# An antibody Fv against Crl from Vibrio vulnificus

The antibody covers a surface of the sigma factor-binding protein Crl made of one face of a helix, a neighboring strand and the C-terminal tail. Charged side chains are scattered among hydrophobic patches, and the strand and tail expose backbone for hydrogen bonding.

Target sequence: MSEVTNNPTHNRLLAKLRAMGPYLRDPQSKEGLYYFDCLSVCIDDRKSPELREFWGWWMELEATEGGFTANYHIGKYDVEGNWLDLAIPKNALEEVNKTQNCFHLKLVKTLEENFQLSVAYHEQSVEFV

Starting antibody: VH: QVQLQESGPGLVKPSETLSLTCTVSGFSISSSNWHWVRQAPGKGLEWLGVIRYGVDPAYNTPFTSRLTISVDTSKNQFSLKLSSVTAADTAVYYCARGKQRAFAHWGQGTLVTVSS VL: EIVLTQSPDFQSVTPKEKVTITCRASQSVYDEFHWYQQKPDQSPKLLIKHIKTLDSGIPSRFSGSGSGTDFTLTINSLEAEDAATYYCQQRLEMPVTFGQGTKLEIK

Co-folded model of the target and the binder:
């Protein structure tokens, strides 16, 4: 009786993270370091879809002994697909905060229920309500 | 070094409005979430509400009709107003900084007595 | 609203002994669970965040454990300065709630 492991394989973890919704960024992710983002608020929805920019958040999830460390950032997703670390207007922060809360609850539940693993916050992580 | 300091009148008459201010130093108020918690004499901790600049305040259910929490970024302060107070509102009032959904920093507290 | 029930309400303890305080949540709170210490006439102080992570500057004699609905704070060799009231807290959801408190006194 030899295979008791507390840490999931990369592929098992990816399968569960993908199932959470459209947050995981596979091309930027690798074993031990997973990237998520959310395009929370469209800045100007009158523009053509390819010209739209968004306020939102992104997050780096780093594997640690017995769990993960989450490091959240907020800013703007630009027309070239880059996240810019910028101050978000007051009227957009409500939705950015709401979408992060929804995602974080899903993350905590997914990791605890499937793998009995916890999530810690990075000290530099942006704070949400 | 993050420091929080409550200020305001220590005595408030029944039916009037309790008004407190928390002054934050060593940290920008717009970059975190800020809470009010109170403790009646000899009793436990009771959460009142939270504010973050840019997010609507959330209040504990019994206080939704009487409580207003606001932030003034130019003074690096946030405030509490509790209307129509009674003796049951006598308590030590704490302001606190939320971090990682815990209360990492607390003011020293201020006793507010509701009495004629 | 998530109710947190601590046990015991009060405990008289001898220095150097191991002390255990429990807190039970009315539903699972996952890892959104924390412990505070409040000494007489002082503000609460964060001890342990997210079940088991000691806050900066907290002595290693303090530890936290548990999962789901059942949580434990342990003091392994009590010091006289640990006489205080201890509170558990959850923030899985609002309203934020605290346990009723556990008062420790030194014999």
């Amino acid at each position: 009786m030899s295979e008791v492991t507390n840490n999931p394989t990369h592929n098992r973890l990816l399968a569960k993270l993908r199932a959470m919704g459209p947050y995981l960024r596979d091309p930027q992710s690798k074993e031990g370091l997973y990237y998520f983002d959310c395009l929370s608020v469209c800045i100007d929805d009158r523009k053509s879809p390819e010209l739209r920019e968004f306020w939102g958040w992104w997050m780096e999830l780093e594997a640690t002994e017995g769990g993960f460390t989450a490091n959240y950032h907020i800013g703007k997703y630009d027309v070239e697909g880059n996240w810019l670390d910028l101050a978000i207007p007051k009227n957009a922060l409500e939705e950015v905060n709401k979408t992060q809360n929804c995602f974080h609850l899903k993350l905590v539940k997914t990791l605890e229920e499937n793998f009995q693993l916890s999530v810690a916050y990075h000290e530099q992580s942006v704070e949400f309500v | 070094q993050v420091q929080l300091q409550e200020s305001g009148p220590g005595l408030v008459k029944p039916s009037e409005t309790l008004s407190l201010t928390c002054t934050v130093s060593g940290f920008s108020i717009s970059s975190s979430n800020w809470h009010w918690v109170r403790q009646a004499p000899g009793k436990g901790l009771e959460w009142l509400g939270v504010i973050r600049y840019g997010v609507d305040p959330a209040y504990n259910t019994p206080f939704t009709s009487r409580l207003t929490i606001s932030v003034d970024t130019s003074k690096n302060q946030f405030s509490l107003k509790l209307s129509s107070v009674t003796a049951a509102d006598t308590a030590v009032y704490y302001c606190a900084r939320g971090k990682q959904r815990a209360f990492a920093h607390w003011g020293q507290g201020t006793l507010v007595t509701v009495s004629s | 609203e998530i109710v947190l029930t601590q046990s015991p309400d009060f405990q008289s303890v001898t220095p150097k002994e191991k002390v255990t305080i429990t807190c039970r949540a009315s539903q699972s709170v996952y890892d959104e669970f924390h412990w505070y210490q409040q000494k007489p006439d002082q503000s609460p102080k964060l001890l342990i965040k997210h079940i088991k992570t000691l806050d900066s500057g907290i002595p290693s004699r303090f530890s936290g454990s548990g999962s789901g609905t059942d949580f434990t704070l342990t003091i392994n060799s009590l010091e006289a300065e640990d006489a205080a009231t201890y509170y558990c807290q959850q923030r899985l959801e609002m309203p934020v709630t605290f346990g009723q408190g556990t008062k420790l006194e030194i014999k």

All structures here are computed, so every effect on binding is a prediction rather than a measurement. Numbering is sequential along each chain and follows no antibody scheme. Antibody residues are marked heavy or light, and unmarked residues belong to the target. Each candidate is made from, and compared with, the best design so far, called the incumbent.

## The tail and the ends of the helix

The first candidate changes heavy arginine 52 to glutamine. This CDR-H2 arginine hydrogen-bonds to the Glu127 backbone and rests against Val129. Carrying the mutation, the antibody is predicted to bind far more weakly than the incumbent. It can no longer be placed reliably on the target, which suggests that the long, charged side chain helps anchor the tail.

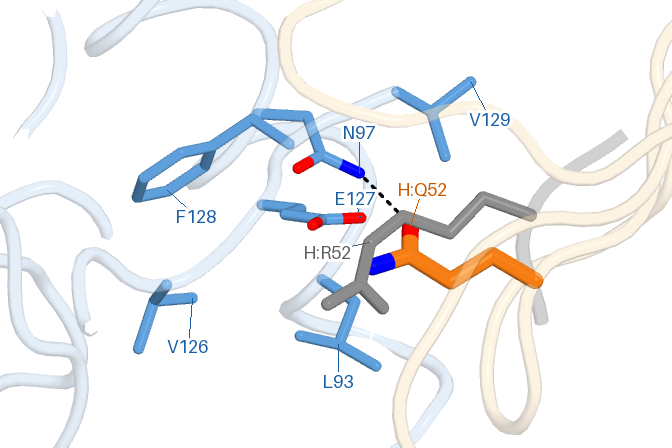
Heavy arginine 52 to glutamine, with the old side chain gray, the new one orange and target residues, including Glu127 and Val129, blue. Each close-up shows one of several predicted models, with close polar atoms joined by dashes; some don't hold up in repeat predictions, and the text doesn't count them.

Light tyrosine 30 to histidine alters a CDR-L1 ring that lies on Val108, Lys109 and Glu112 and hydrogen-bonds to Glu113. Following the mutation, the modelled complex is about equally stable. Histidine covers the same patch and bonds to Glu112 instead, so either ring seems to serve. Tyrosine stays.

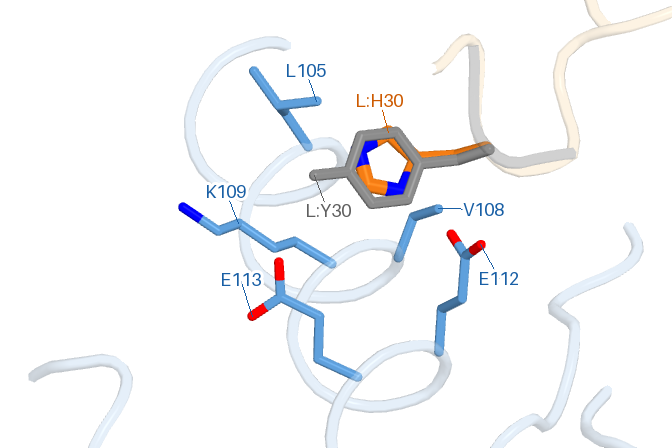
Light tyrosine 30 to histidine, beside target Val108, Lys109, Glu112 and Glu113.

Heavy glycine 98 to lysine adds a side chain at a CDR-H3 position with no persistent target contact. The predicted verdict is a greatly impaired binder. No dependable bound arrangement emerges, perhaps because the loop needs glycine's small size or flexibility.

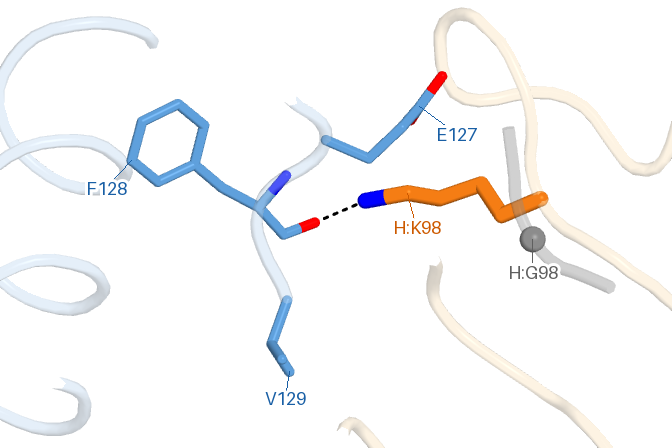
Heavy glycine 98 to lysine, with target Glu127, Phe128 and Val129.

The next candidate pairs heavy asparagine 33 to valine with light aspartate 31 to serine. The CDR-H1 asparagine bonds to the Phe128 backbone and touches Val129, while the CDR-L1 aspartate bonds to the Val119 backbone. Carrying both, the antibody improves in predicted binding and becomes the incumbent. Valine still meets Val129, and serine keeps the Val119 bond while adding bonds to Glu112. Heavy Arg101 takes over the Val129 backbone bond from light Arg91. Removing an acid near Glu112 may help, but neither mutation is tested alone.

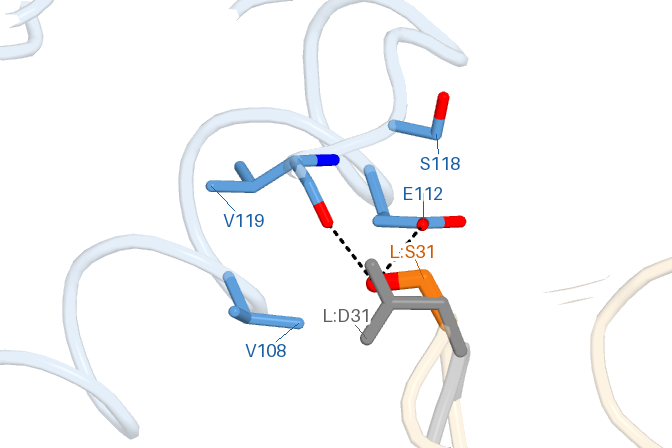
Light aspartate 31 to serine, near target Glu112 and Val119.

Heavy glycine 54 to aspartate and heavy valine 55 to tyrosine come together in CDR-H2. The glycine grazes Lys90, Leu93 and Glu94, and the valine sits against Glu94 and Asn97. Following these mutations, the modelled complex is less stable. Both new residues reach Leu93 and tyrosine bonds to Asn97, but the backbone of heavy Asp56 loses its bond to Glu94. The added bulk may displace the loop.

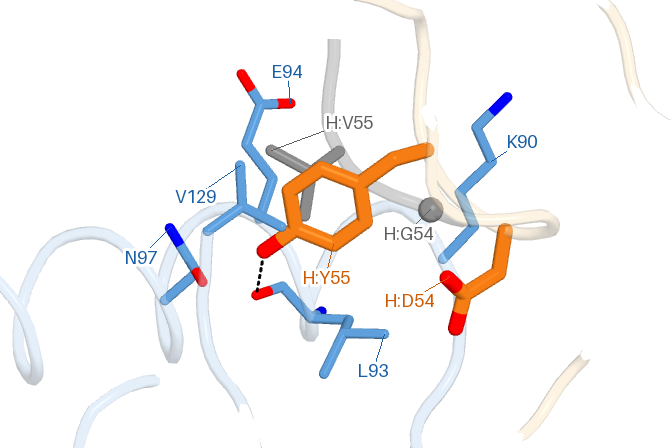
Heavy glycine 54 to aspartate and valine 55 to tyrosine, with target Leu93, Glu94 and Asn97.

## The surface around target Tyr121

Heavy glutamine 100 to asparagine shortens a CDR-H3 residue that lies against Tyr121, bonds to that residue's backbone and uses its own backbone to bind Glu127. The computed verdict is an improved binder, and the mutation is carried forward. Asparagine gives up the Tyr121 hydrogen bond but keeps the other contacts, and heavy Arg101 now also meets Tyr121. A shorter side chain may let the loop settle closer.

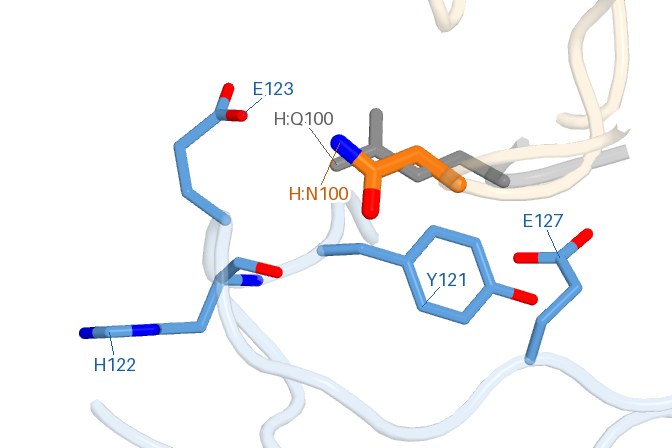
Heavy glutamine 100 to asparagine, beside target Tyr121 and Glu127.

Heavy arginine 101 to lysine is combined with light methionine 94 to asparagine. The CDR-H3 arginine contacts Tyr121 and Phe128 and hydrogen-bonds to Asn101, Glu127 and the backbones of Phe128 and Val129. The CDR-L3 methionine only brushes Val129. With this pair, predicted binding falls far below the incumbent's. Lysine retains Asn101 and both rings but loses the tail hydrogen bonds, and asparagine makes no lasting contact. One amine probably cannot replace arginine's several donors, although either mutation may contribute.

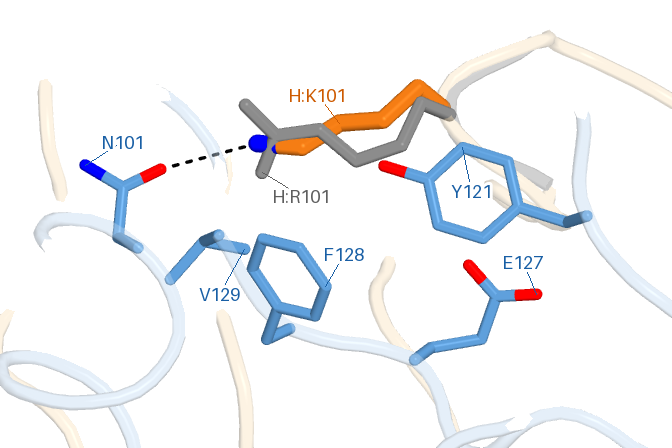
Heavy arginine 101 to lysine, with target Asn101, Tyr121 and Phe128.

Heavy arginine 101 to tyrosine replaces the same tail-binding residue, alongside light histidine 50 to arginine, where the CDR-L2 histidine rests on Ala120 and Tyr121. The resulting complex is predicted to be less stable. Tyrosine engages His104 and Tyr121 instead of the tail, while light Arg50 forms a salt bridge with Glu112 and bonds to the Val119 backbone. These gains apparently do not repay the lost tail bonds.

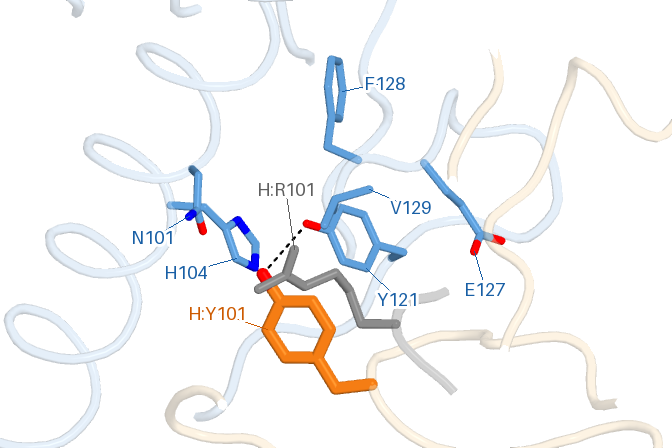
Heavy arginine 101 to tyrosine, near target His104, Tyr121 and Phe128.

Light glutamate 32 to tyrosine changes a CDR-L1 residue that hydrogen-bonds to His104. The predicted verdict is an impaired binder. Tyrosine keeps that bond and adds contacts with Val108 and Val119, but heavy-chain contacts with Phe128, Asn97 and Lys90 disappear. The larger ring may shift how the whole antibody sits.

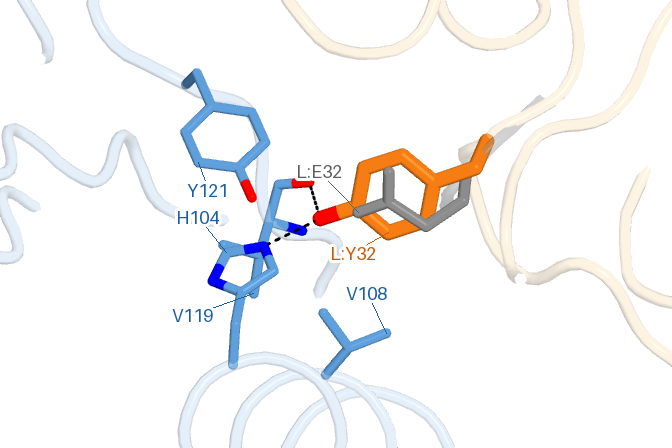
Light glutamate 32 to tyrosine, with target His104, Val108 and Val119.

Heavy arginine 101 to lysine returns at the tail, now with light serine 31 to leucine. The serine touches Ser118 and bonds to the Val119 backbone. Carrying both mutations, the antibody is expected to bind more weakly than the incumbent. Lysine holds only the Phe128 backbone, and leucine lies on Ser118 and Val119 without a hydrogen bond. Lost polar contacts at either site could be responsible.

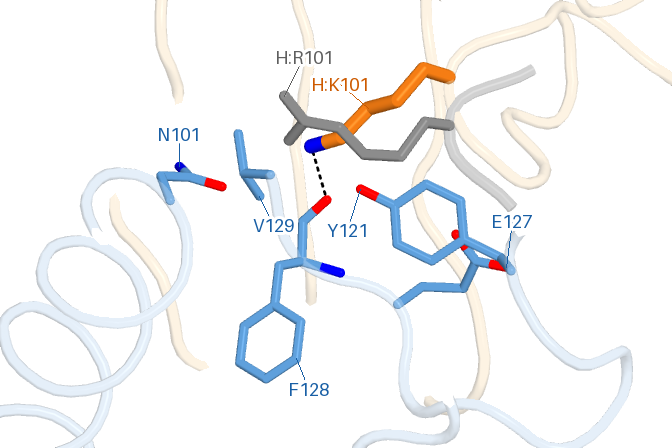
Heavy arginine 101 to lysine, beside target Glu127, Phe128 and Val129.

Heavy arginine 101 to glycine removes the side chain that spans Asn101, Tyr121 and the tail. Following the mutation, the modelled complex is far less stable. Glycine holds nothing consistently, which points to this arginine as a central anchor.

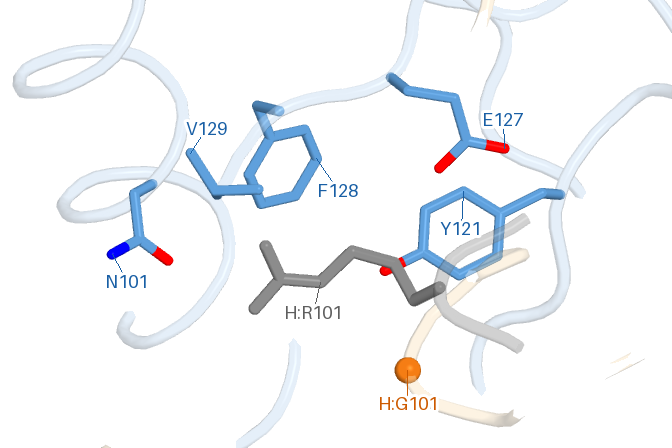
Heavy arginine 101 to glycine, with target Asn101, Tyr121 and Phe128.

Heavy asparagine 100 to isoleucine replaces a residue that touches Tyr121 and binds Glu127 through its backbone. The computed verdict is a roughly equivalent binder, so asparagine stays. Isoleucine preserves both contacts, suggesting that length matters more here than polarity.

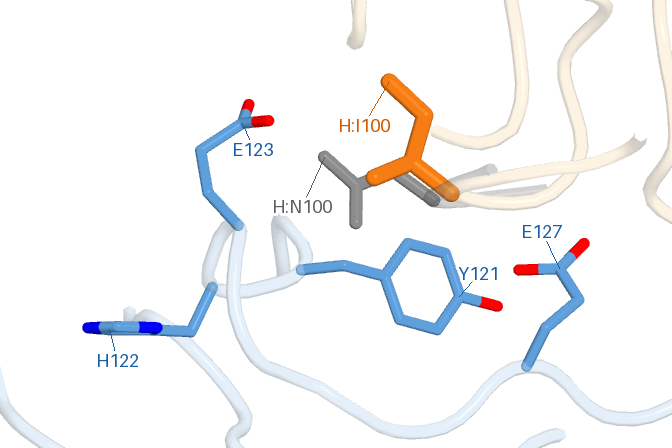
Heavy asparagine 100 to isoleucine, near target Tyr121 and Glu127.

Heavy arginine 101 to tyrosine next appears alone, again replacing the donor to the tail backbone. With it, the antibody is greatly impaired in predicted binding. Tyrosine keeps Asn101 and Tyr121 but releases the tail. The milder loss in the earlier pairing suggests that light Arg50 partly compensates there.

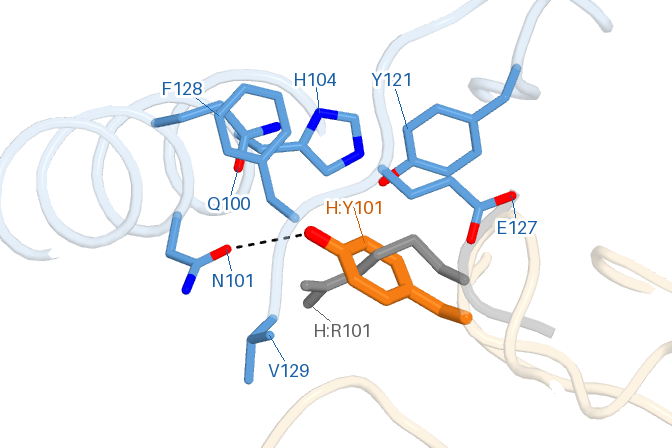
Heavy arginine 101 to tyrosine, with target Asn101, Tyr121 and Val129.

## The flanks of the tail, strand and helix

Light arginine 91 to valine alters a CDR-L3 residue that only skims Phe128 and Val129. After this mutation, the complex is predicted to be less stable. Valine makes no regular target contact, and heavy Val33 loses Glu127 and Phe128. The arginine may support the tail indirectly, through shape or charge.

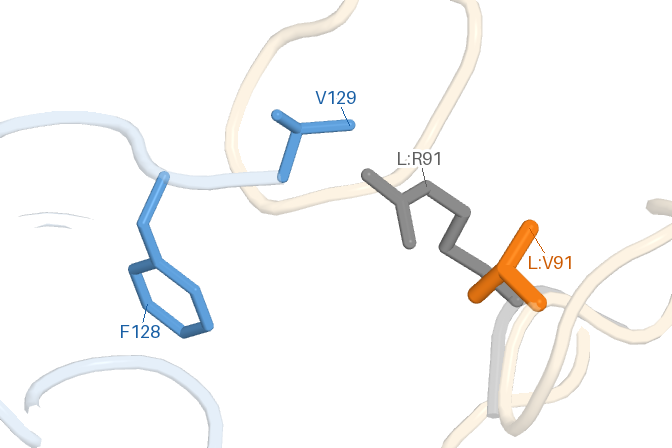
Light arginine 91 to valine, near target Phe128 and Val129.

Light histidine 50 to leucine replaces the ring lying on Ala120 and Tyr121. The predicted verdict is a comparable binder, and histidine remains. Leucine covers the same two residues, so simple packing appears sufficient.

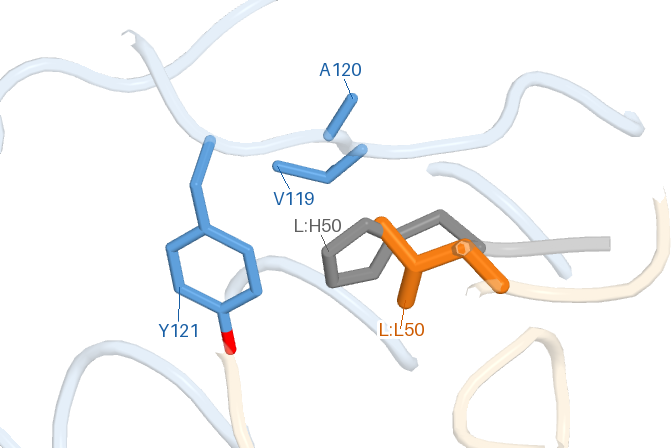
Light histidine 50 to leucine, beside target Ala120 and Tyr121.

Light arginine 91 to lysine keeps the positive charge at the fringe of Phe128 and Val129. Carrying it, the antibody has weaker predicted binding than the incumbent. Lysine just reaches Val129, while heavy Arg101 loses its Tyr121 contact and its Phe128 backbone bond. Charge alone seems insufficient, and arginine's shape may help position CDR-H3.

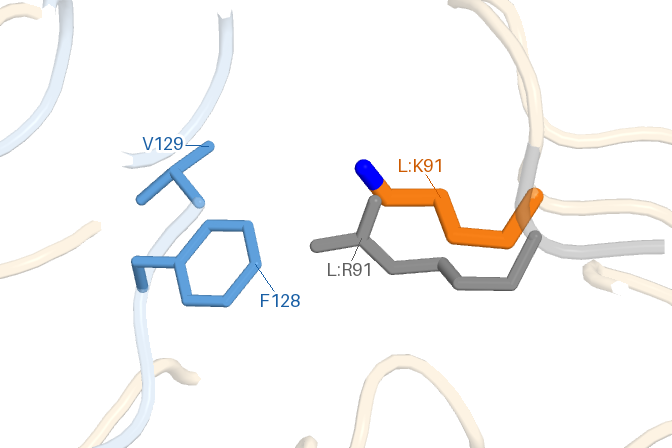
Light arginine 91 to lysine, with target Phe128 and Val129.

Heavy aspartate 56 to lysine reverses the charge of a CDR-H2 residue whose backbone bonds to Glu94 and whose carboxylate lies near that same acid. Following the mutation, the modelled complex is more stable, and this candidate becomes the incumbent. The backbone bond persists and no salt bridge appears, so relief of charge repulsion is the likely cause.

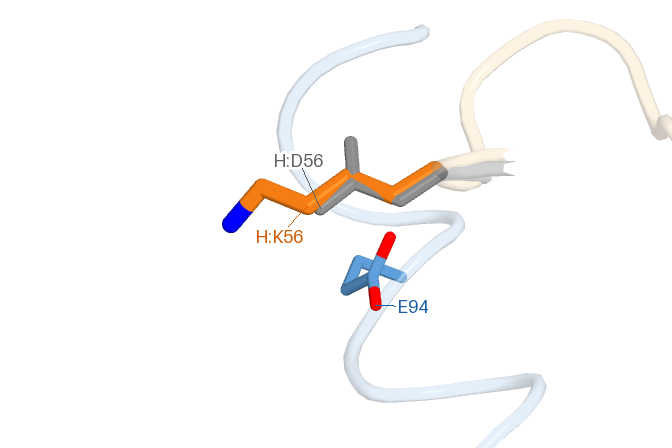
Heavy aspartate 56 to lysine, beside target Glu94.

## The whole interface

The best design carries heavy asparagine 33 to valine, heavy aspartate 56 to lysine, heavy glutamine 100 to asparagine and light aspartate 31 to serine. It is predicted to bind far better than the starting antibody.

Final antibody: VH: QVQLQESGPGLVKPSETLSLTCTVSGFSISSSVWHWVRQAPGKGLEWLGVIRYGVKPAYNTPFTSRLTISVDTSKNQFSLKLSSVTAADTAVYYCARGKNRAFAHWGQGTLVTVSS VL: EIVLTQSPDFQSVTPKEKVTITCRASQSVYSEFHWYQQKPDQSPKLLIKHIKTLDSGIPSRFSGSGSGTDFTLTINSLEAEDAATYYCQQRLEMPVTFGQGTKLEIK

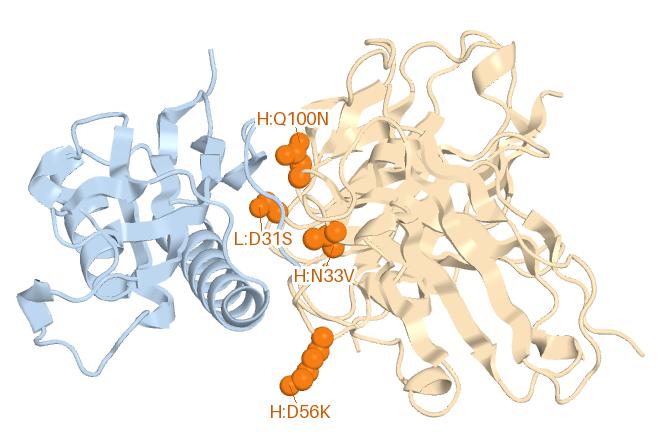
The final complex, with the target pale blue, the antibody pale orange and side chains that differ from the start as orange spheres.

The predictions favor a binder that holds the Crl tail with arginines: heavy Arg101 bonding to its backbone, heavy Arg52 linking Val129 to Asn97, and light Arg91 apparently in support. Around Tyr121 they favor asparagine or isoleucine at heavy 100 and a packing residue, histidine or leucine, at light 50. Along the helix they accept tyrosine or histidine at light 30 and prefer lysine to an acid at heavy 56. Valine at heavy 33 and serine at light 31 are favored as a pair. Heavy Lys99 and light Lys49 form salt bridges with Glu123, though neither is varied.

The predictions argue against replacing any of the three arginines, putting lysine at heavy 98 or tyrosine at light 32, and enlarging heavy 54 and 55 together. On this surface, new local contacts from a larger side chain often come at the cost of contacts elsewhere.